The target is ATP phosphoribosyltransferase.

Target sequence: MATAAAAATLTRFKLVFFVPPASLAACKTAIFAAGAGCYPGPGNYTEVCWTTLGTGQFRPGDSAKPANGAVGKLEVLEEVRVETLCQGEEVVRRAVEALKSAHPYEEVAYDIVKLEDF

Starting nanobody, numbered sequentially rather than by an antibody scheme: EVQLVESGGGVVQPGGSLRLSCAASGFTGGFRIVYWYRQAAGIERELIASIISEDLILYVDSVKGRFTISRDNSENTMYLQMNSLRAEDTGLYYCATAYKEDGTVPGVWGQGTLVTVSS

The two are predicted to dock like this:
């Protein structure tokens, strides 16, 4: 028989996404408004994220309507990798919707990683 | 450059209503995301309402059911309808948006519009 600790924690997710630097602020504001970046500790930290400037690349396919570049041409550009915590399934769903609303691309590159509680 | 001008604040009795407006200038596209913030004396600005998408409109608990956020892109204007006002709603109110072209929020603030709720 396992004792449930349901009142102690929600399932935690890490949201990772990639965004051109000019759109970083809009995406951060939107996902934080949706509840991302909140940590449960006694400090009540909010708007928490990690960002890394890097280089992304992609080649738009025949069906794409690219915000940058042209169909069939390899694009190489600066992008910021953003990582932030989402506590609970409702928060991650809202944060992804907020990200899609704020992000300049028709197809947003993001990943949701479920975190273990060790 | 983008400028935001809030208006419509004033003095009202508890239970009263006000409609705040926020006019944008230097803006060449529609509002993508709309925010309203409130700042009480001695406290940092707090987000109280947002239109993130057509299907995602969020309010903090203290205003839910009383305030309604909206926008009119044809007039480059954002709105906050405030009903059933309480003394704790007193403060400066600020709008913000995420624009398609510059993508900046919250880097641009107007002067705000003052709402005073007093008996």
């Amino acid at each position: 028989m396992a004792t449930a600790a349901a009142a102690a924690t929600l399932t935690r997710f890490k949201l990772v996404f990639f965004v051109p630097p000019a759109s970083l602020a809009a995406c951060k504001t939107a996902i934080f408004a949706a509840g991302a970046g909140c940590y449960p500790g006694p400090g009540n930290y909010t708007e928490v994220c990690w960002t890394t400037l890097g280089t992304g690349q992609f080649r738009p396919g025949d069906s794409a309507k690219p915000a940058n570049g042209a169909v069939g041409k390899l694009e190489v550009l600066e992008e910021v990798r953003v990582e932030t915590l989402c506590q609970g399934e409702e928060v991650v769903r809202r944060a992804v919707e907020a990200l899609k609303s704020a992000h300049p691309y028709e197809e947003v590159a993001y990943d949701i990683v479920k975190l273990e509680d060790f | 450059e983008v400028q935001l001008v809030e208006s419509g604040g004033g003095v009202v009795q508890p239970g009263g209503s006000l409609r705040l407006s926020c006019a944008a200038s230097g803006f060449t596209g529609g509002f993508r995301i709309v925010y309203w913030y409130r700042q009480a004396a001695g406290i940092e600005r707090e987000l109280i309402a947002s239109i993130i998408s057509e299907d995602l409109i969020l309010y903090v608990d203290s205003v839910k059911g009383r305030f309604t956020i909206s926008r009119d892109n044809s007039e480059n204007t954002m709105y906050l309808q405030m009903n059933s006002l309480r003394a704790e709603d007193t403060g400066l109110y600020y709008c913000a948006t995420a624009y398609k072209e510059d993508g900046t929020v919250p880097g641009v603030w107007g002067q705000g519009t003052l709402v005073t709720v007093s008996s």

All structures here are computed models, and all binding outcomes are predictions drawn from them, not measurements.

## Variant 1: Gly103Asp

Gly103, in the binder's CDR3, lightly brushes target Ala22 and Ala25. With Gly103Asp, predicted binding is greatly reduced, and the starting design remains the parent. The variant has no reliable modelled placement. In this loop arrangement, there may be too little room for a charged side chain beside the target helix.

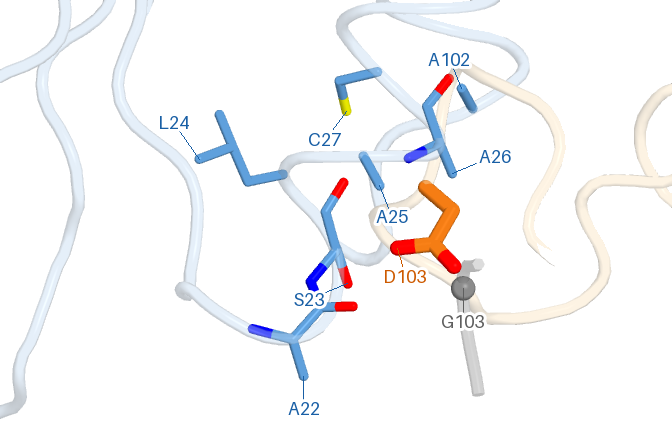
Gly103Asp overlaid on the parent's pose near target Ala22 and Ala25, with the old residue gray, the new one orange and the target blue. Dashes in these pictures mark polar contacts in a single prediction; the text goes by what most predictions agree on, which may be fewer bonds.

## Variant 2: Tyr35Leu

Tyr35 in CDR1 rests against target Thr29 and hydrogen-bonds to the backbone of target Ala30. Tyr35Leu ranks lower than the parent. Leucine keeps the Thr29 contact, and binder Val105 gains one with target Ala26. Leucine has no hydroxyl, however, and the missing hydrogen bond is the likely cost.

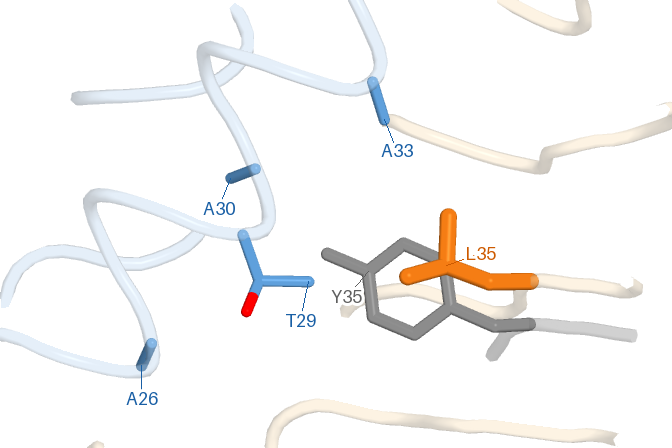
Tyr35Leu beside target Thr29 and Ala30.

## Variant 3: Arg32Glu/Tyr35Arg/Ile52Leu

Binder Arg32 hydrogen-bonds to the target's Ser101 backbone, and Tyr35 engages target Thr29 and Ala30. Ile52 in CDR2 covers target Ala33, Ala34 and Ala98 while its backbone bonds to Ser101. Arg32Glu/Tyr35Arg/Ile52Leu is predicted to impair binding severely. No dependable complex emerges. Placing arginine against a largely nonpolar helix could contribute, but the three effects cannot be separated.

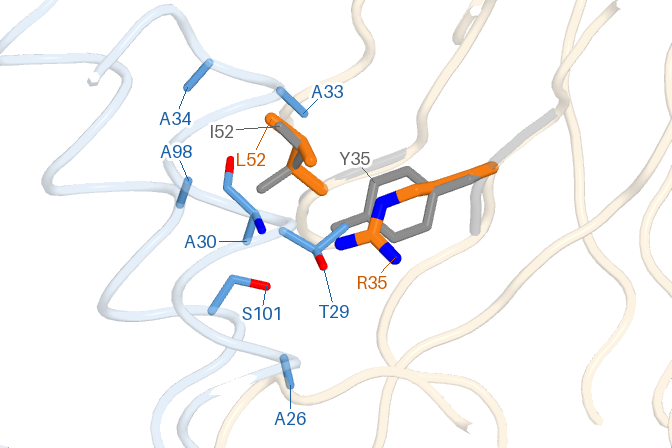
Ile52Leu and Tyr35Arg overlaid on the parent's pose, near target Thr29, Ala33 and Ala98.

## Variant 4: Leu58Val/Pro106Glu

Leu58 in CDR2 lies against target Ala34 and Arg94, while Pro106 in CDR3 grazes target Thr29. With Leu58Val/Pro106Glu the modelled interface improves, and this variant becomes the parent.

Val58 only skims target Ala33 and Arg94, and Glu106 makes no lasting contact. Binder Val105, however, gains a backbone hydrogen bond to target Ser23 and settles against target Ala102 and Pro104. Removing proline's backbone constraint may let CDR3 rearrange, although neither substitution is tested alone.

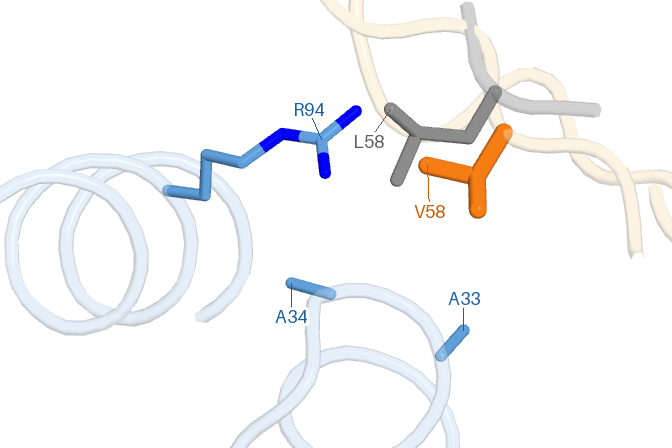
Leu58Val beside target Ala33, Ala34 and Arg94.

## Variant 5: Ile52Thr

Ile52Thr changes the binder residue covering target Ala33, Ala34 and Ala98. Predicted affinity decreases sharply, and the binder cannot be placed with confidence. Threonine is branched like isoleucine but smaller and polar, so it probably makes a poor partner for a patch of alanine methyl groups.

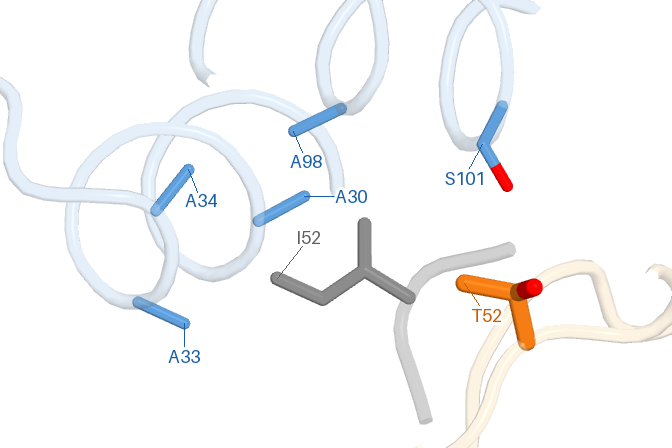
Ile52Thr overlaid on the parent's pose, near target Ala33, Ala34 and Ala98.

## Variant 6: Ser53Gly

Ser53 in CDR2 sits against target Glu97 and hydrogen-bonds to it. Ser53Gly ranks far lower, with no well-defined binding position. Glycine removes the hydroxyl that suits a carboxylate partner, and its flexibility may also unsettle the neighbouring binder Ile52.

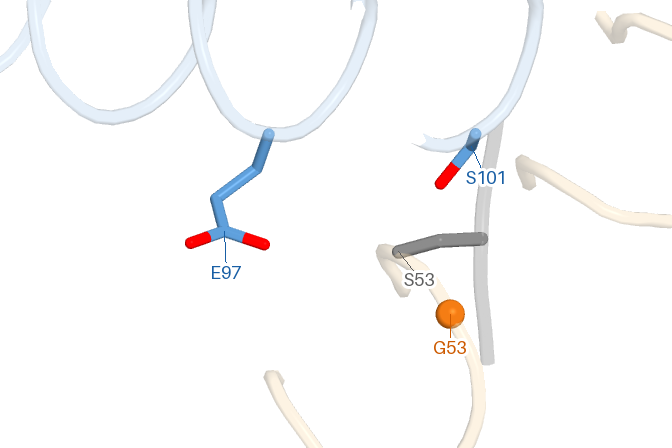
Ser53Gly beside target Glu97 and Ser101.

## Variant 7: Ile33Tyr

Ile33 in CDR1 fits against target Ser101 and Ala102, at the end of a helix. Ile33Tyr greatly reduces predicted binding. The modelled complex is too uncertain to assign contacts, but a plausible reading is that the aromatic ring is too large for this space.

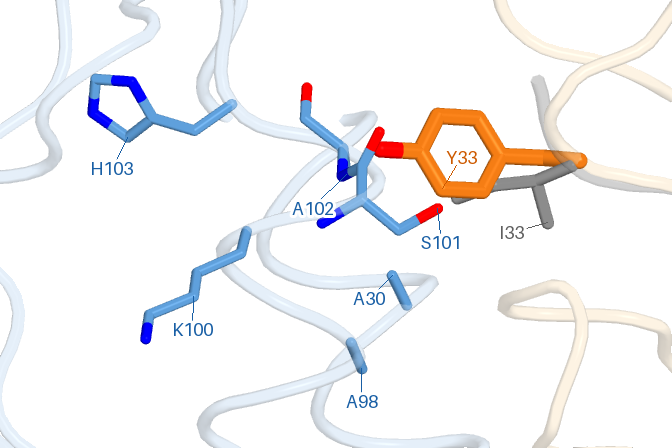
Ile33Tyr overlaid on the parent's pose, near target Ser101 and Ala102.

## Variant 8: Gly103Asp

In the current parent, binder Gly103 lies just within reach of target Ala67 and Pro104. Gly103Asp is predicted to improve binding and is carried forward. Aspartate makes only faint contact with target Ala67, Asn68 and Pro104, which does not explain the gain.

The same substitution ranks far lower in variant 1. Position 103 now faces target loops instead of a helix and may have more room there. A substitution's effect depends on the design that receives it.

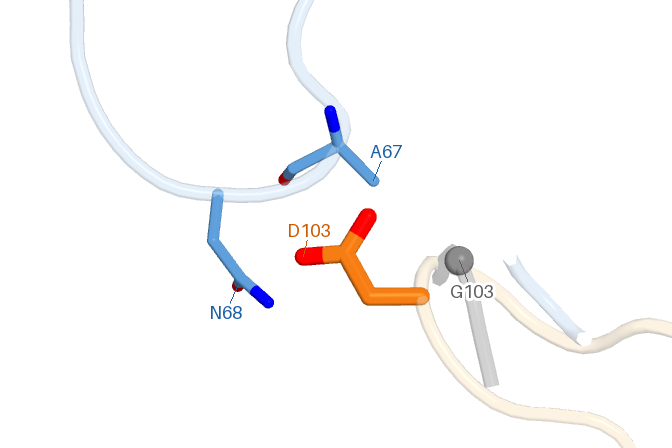
Gly103Asp beside target Ala67 and Asn68.

## Variant 9: Ile33Leu

Ile33Leu moves a branch in the binder side chain that contacts target Ser101 and Ala102. The modelled interface deteriorates. Leucine retains only Ala102, binder Tyr35 loses its hydrogen bond to target Ala30, and binder Val105 loses its contact with Ala102. Since the two isomers are equal in size, shape seems to matter here, perhaps by positioning the neighbours.

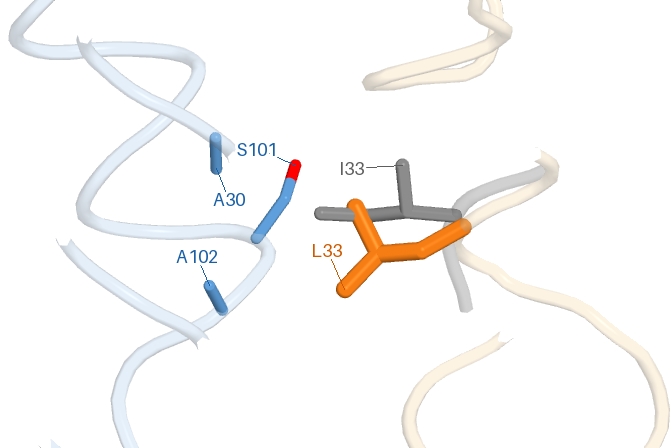
Ile33Leu beside target Ala30, Ser101 and Ala102.

## Variant 10: Gly107Ile

Gly107 in CDR3 has no persistent contact with the target. Predicted affinity increases with Gly107Ile, which joins the parent. The new side chain lies against target Ala26 and Thr29, about a helical turn apart. It probably helps by covering methyl groups that glycine cannot reach.

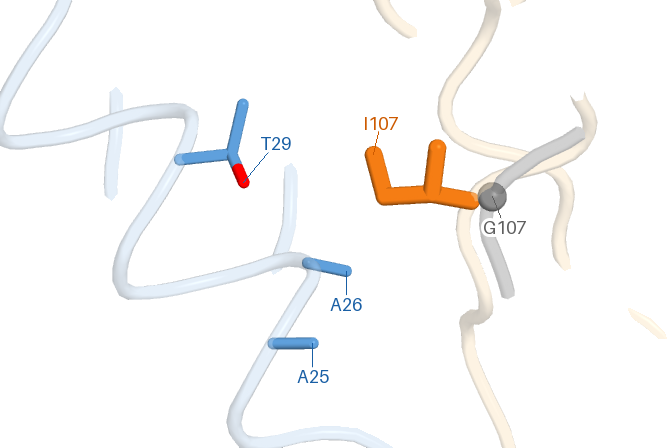
Gly107Ile beside target Ala25, Ala26 and Thr29.

## Variant 11: Ser50Trp

Ser50 in CDR2 makes only glancing contact with target Ala33. Ser50Trp ranks far below the parent. Tryptophan presses against Ala33 and hydrogen-bonds to its backbone, while binder Ile52 loses Ala33 and picks up target Glu97. The bulky ring appears to displace Ile52, so its new contacts may cost more than they bring.

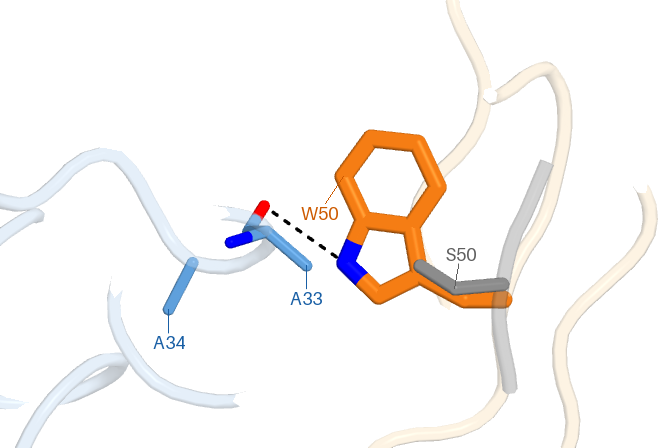
Ser50Trp beside target Ala33 and Ala34.

## Variant 12: Phe31Ile/Val58Leu/Asp103Gly

Phe31 in CDR1 has no stable target contact, binder Val58 skims target Ala33 and Arg94, and binder Asp103 now rests on target Ala67. Predicted binding is improved by Phe31Ile/Val58Leu/Asp103Gly, and all three are kept, returning positions 58 and 103 to their starting residues.

Leu58 regains target Ala34 and Arg94, Gly103 brushes target Ala67 and Pro104, and Ile31 stays off the interface. Binder Arg32 adds a hydrogen bond to the backbone of target Lys100 and leans on target Ser101, while the binder's own Lys100 meets target Pro104. Leucine's longer reach may help, but no single substitution can take the credit.

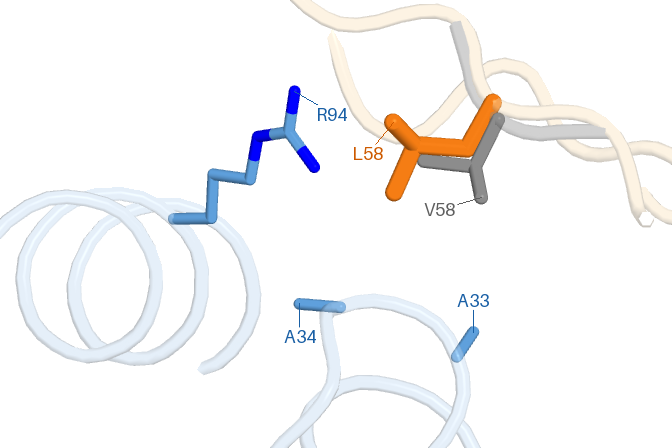
Val58Leu beside target Ala33, Ala34 and Arg94.

## Variant 13: Leu58Phe/Lys100Leu/Glu106Phe

Binder Leu58 contacts target Ala34 and Arg94, binder Lys100 touches target Pro104 and bonds to its backbone, and binder Glu106 grazes target Ala22 and Ala26. With Leu58Phe/Lys100Leu/Glu106Phe, predicted affinity decreases.

Phe58 keeps only Arg94, while Leu100 and Phe106 scarcely reach Pro104 and Ala26, respectively. Binder Ile33 and Tyr35 gain contacts, but Ile52 trades target Ala33 and Ala34 for Arg94, and binder Ser53 loses its hydrogen bond to target Glu97. This disturbance of CDR2 may account for the decline.

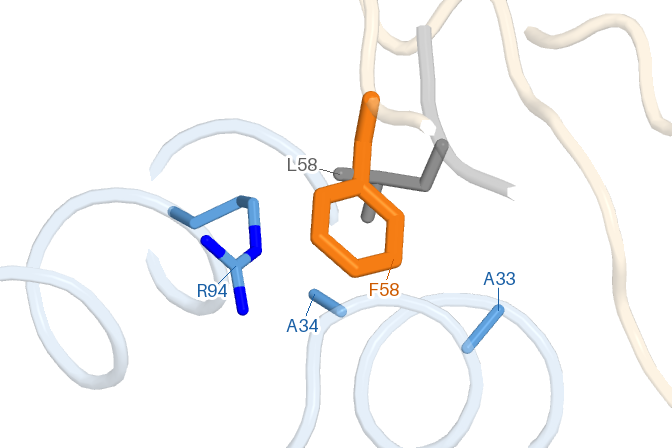
Leu58Phe beside target Ala33, Ala34 and Arg94.

## Variant 14: Ile52Gly/Glu106Trp

Binder Ile52 covers the target's alanine patch, whereas Glu106 lies at the fringe of target Ala22 and Ala26. Ile52Gly/Glu106Trp is predicted to impair binding greatly, and no convincing complex forms. Stripping the side chain from position 52 is a likely cause, given variant 5, though tryptophan may contribute.

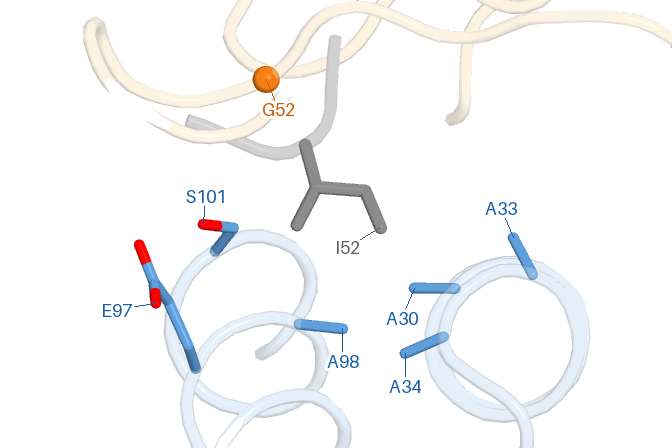
Ile52Gly overlaid on the parent's pose, near target Ala33, Ala34 and Ala98.

## Variant 15: Arg32Ser/Ile52Val

Binder Arg32 bonds to the backbone of target Lys100 and Ser101, and Ile52 sits on target Ala33, Ala34 and Ala98. Arg32Ser/Ile52Val ranks lower.

Both new residues keep hydrogen bonds to Ser101, but Val52 contacts target Glu97 and Ala98, leaving Ala33 and Ala34. Binder Lys100 shifts from target Pro104 to Ser101, Ala102 and His103. Valine may be too short to span the patch, although its effect is not isolated.

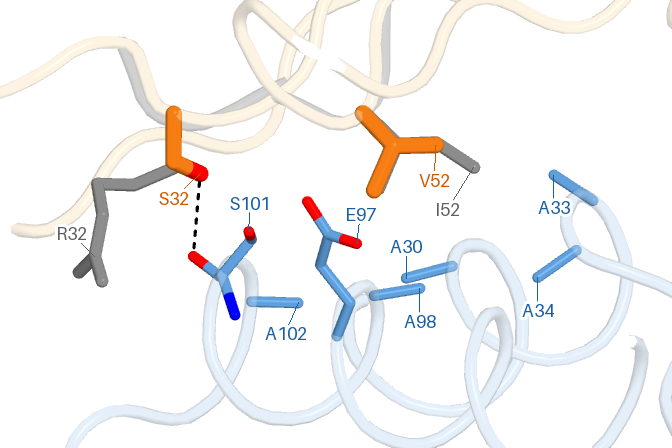
Ile52Val and Arg32Ser near target Ala33, Ala34, Ala98 and Ser101.

## Variant 16: Arg32Thr/Ile52Tyr/Glu106Phe

Arg32Thr/Ile52Tyr/Glu106Phe alters the same two binder sites, along with the residue grazing target Ala22 and Ala26. The modelled interface deteriorates markedly.

Thr32 keeps the bond to target Ser101, and Phe106 hardly reaches Ala26. Tyr52 bonds to the backbone of target Ala30 and Ala34 and lies against Ala30 and Ala98, but gives up Ala33 and the backbone bond to Ser101. Binder Ser53 also fits less closely against target Glu97. The ring probably forces CDR2 into a poorer fit.

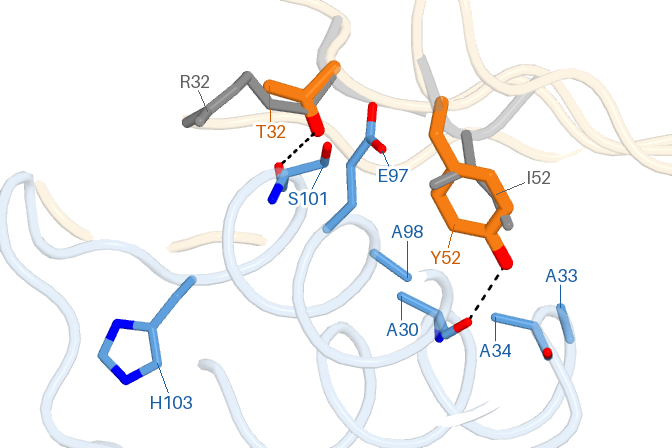
Ile52Tyr and Arg32Thr near target Ala30, Ala34, Ala98 and Ser101.

## Variant 17: Arg32Gln

Arg32Gln replaces the binder residue that bonds to the backbone of target Lys100 and Ser101. Predicted binding is essentially unchanged, and the parent keeps arginine. Glutamine merely brushes Ser101, so those hydrogen bonds seem to add little. This suggests that the losses in variants 15 and 16 owe more to their other substitutions.

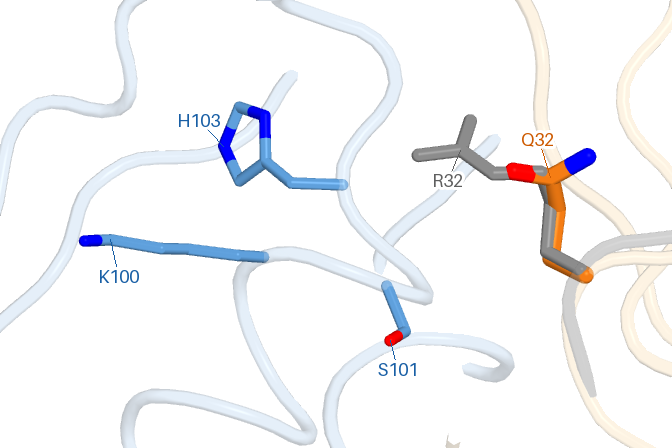
Arg32Gln beside target Lys100, Ser101 and His103.

## Variant 18: Ile52Trp

Ile52Trp puts the largest side chain where the binder meets target Ala33, Ala34 and Ala98. Predicted affinity decreases steeply, and the binder finds no trustworthy placement. Hydrophobic character alone is apparently insufficient, as the space between these helices seems too tight for an indole ring.

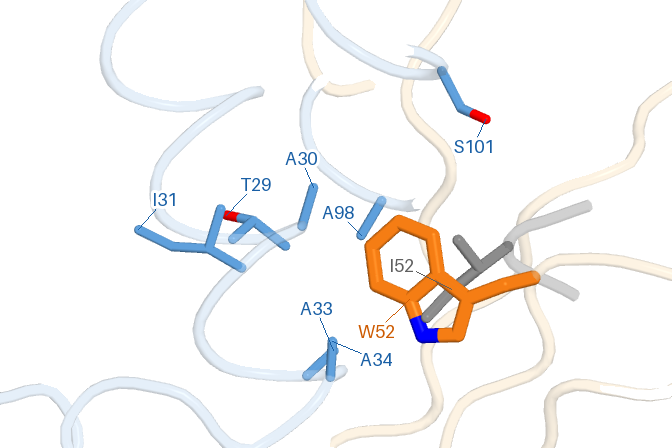
Ile52Trp overlaid on the parent's pose, near target Ala33, Ala34 and Ala98.

## Variant 19: Leu56Ser/Val105Leu/Ile107Asn

Leu56 in CDR2 lies along target Arg94 and Glu97. Binder Val105 contacts target Ala26, Ala102 and Pro104 and bonds through its backbone to Ser23, while binder Ile107 covers target Ala26 and Thr29. Leu56Ser/Val105Leu/Ile107Asn ranks far lower.

Ser56 nearly loses touch with its partners. Leu105 meets target Ser23, Ala26, Ala102 and His103 without the backbone bond, and Asn107 keeps its contacts while adding a hydrogen bond to Thr29. Binder Tyr35 gains target Ala33, but Ile33 loses target Ser101 and Ala102, and Arg32 loses its bond to target Lys100. Poorer nonpolar packing at several sites probably outweighs the gains.

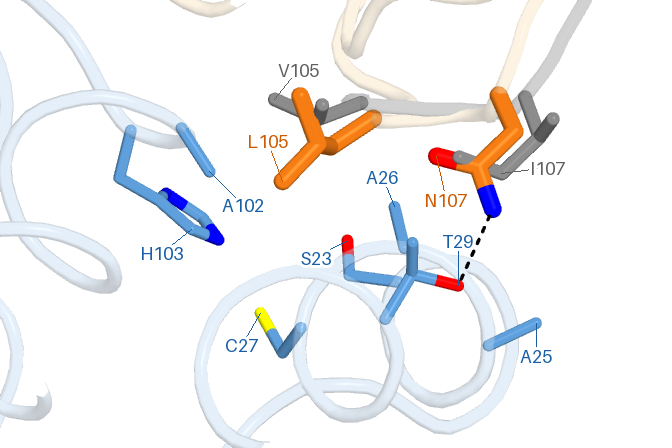
Val105Leu and Ile107Asn near target Ser23, Ala26, Thr29 and Ala102.

## What the target wants from a binder

The best design overall is variant 12, which ranks far higher than the start and has a confidently predicted interface. Its net substitutions are Phe31Ile/Pro106Glu/Gly107Ile.

Final sequence: EVQLVESGGGVVQPGGSLRLSCAASGFTGGIRIVYWYRQAAGIERELIASIISEDLILYVDSVKGRFTISRDNSENTMYLQMNSLRAEDTGLYYCATAYKEDGTVEIVWGQGTLVTVSS

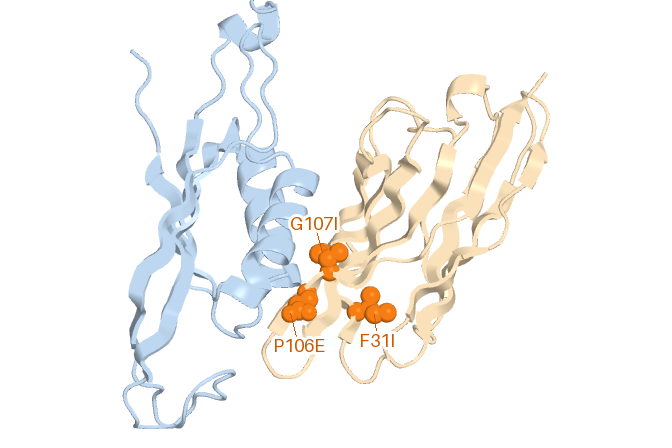
The final complex, with the target pale blue, the binder pale orange and the side chains that differ from the start as orange spheres.

The predictions favor medium-sized aliphatic side chains fitted closely to the target's alanine-rich helices. Binder Ile52 covers target Ala33, Ala34 and Ala98, and Ile33 fits target Ser101 and Ala102. Every variant replacing either isoleucine ranks lower. Ile107 extends the nonpolar surface over target Ala26 and Thr29. Binder Leu47 on target Ala33, Leu56 and Leu58 around target Arg94, and Val105 between target Ala26 and Ala102 add to it, though their individual worth is not isolated.

Among polar groups, the predictions favor the hydroxyl-bearing binder residues Tyr35, bonded to the target's Ala30 backbone, and Ser53, bonded to target Glu97. Binder position 32 accepts glutamine as well as arginine, and the response at 103 appears to depend on how CDR3 lies.

The changes to avoid are aromatic bulk at binder positions 33, 50 and 52, smaller or polar residues at 52, and loss of the hydrogen-bonding side chains at 35 and 53. In these models, an added hydrogen bond does not make up for disturbing the close fit around it.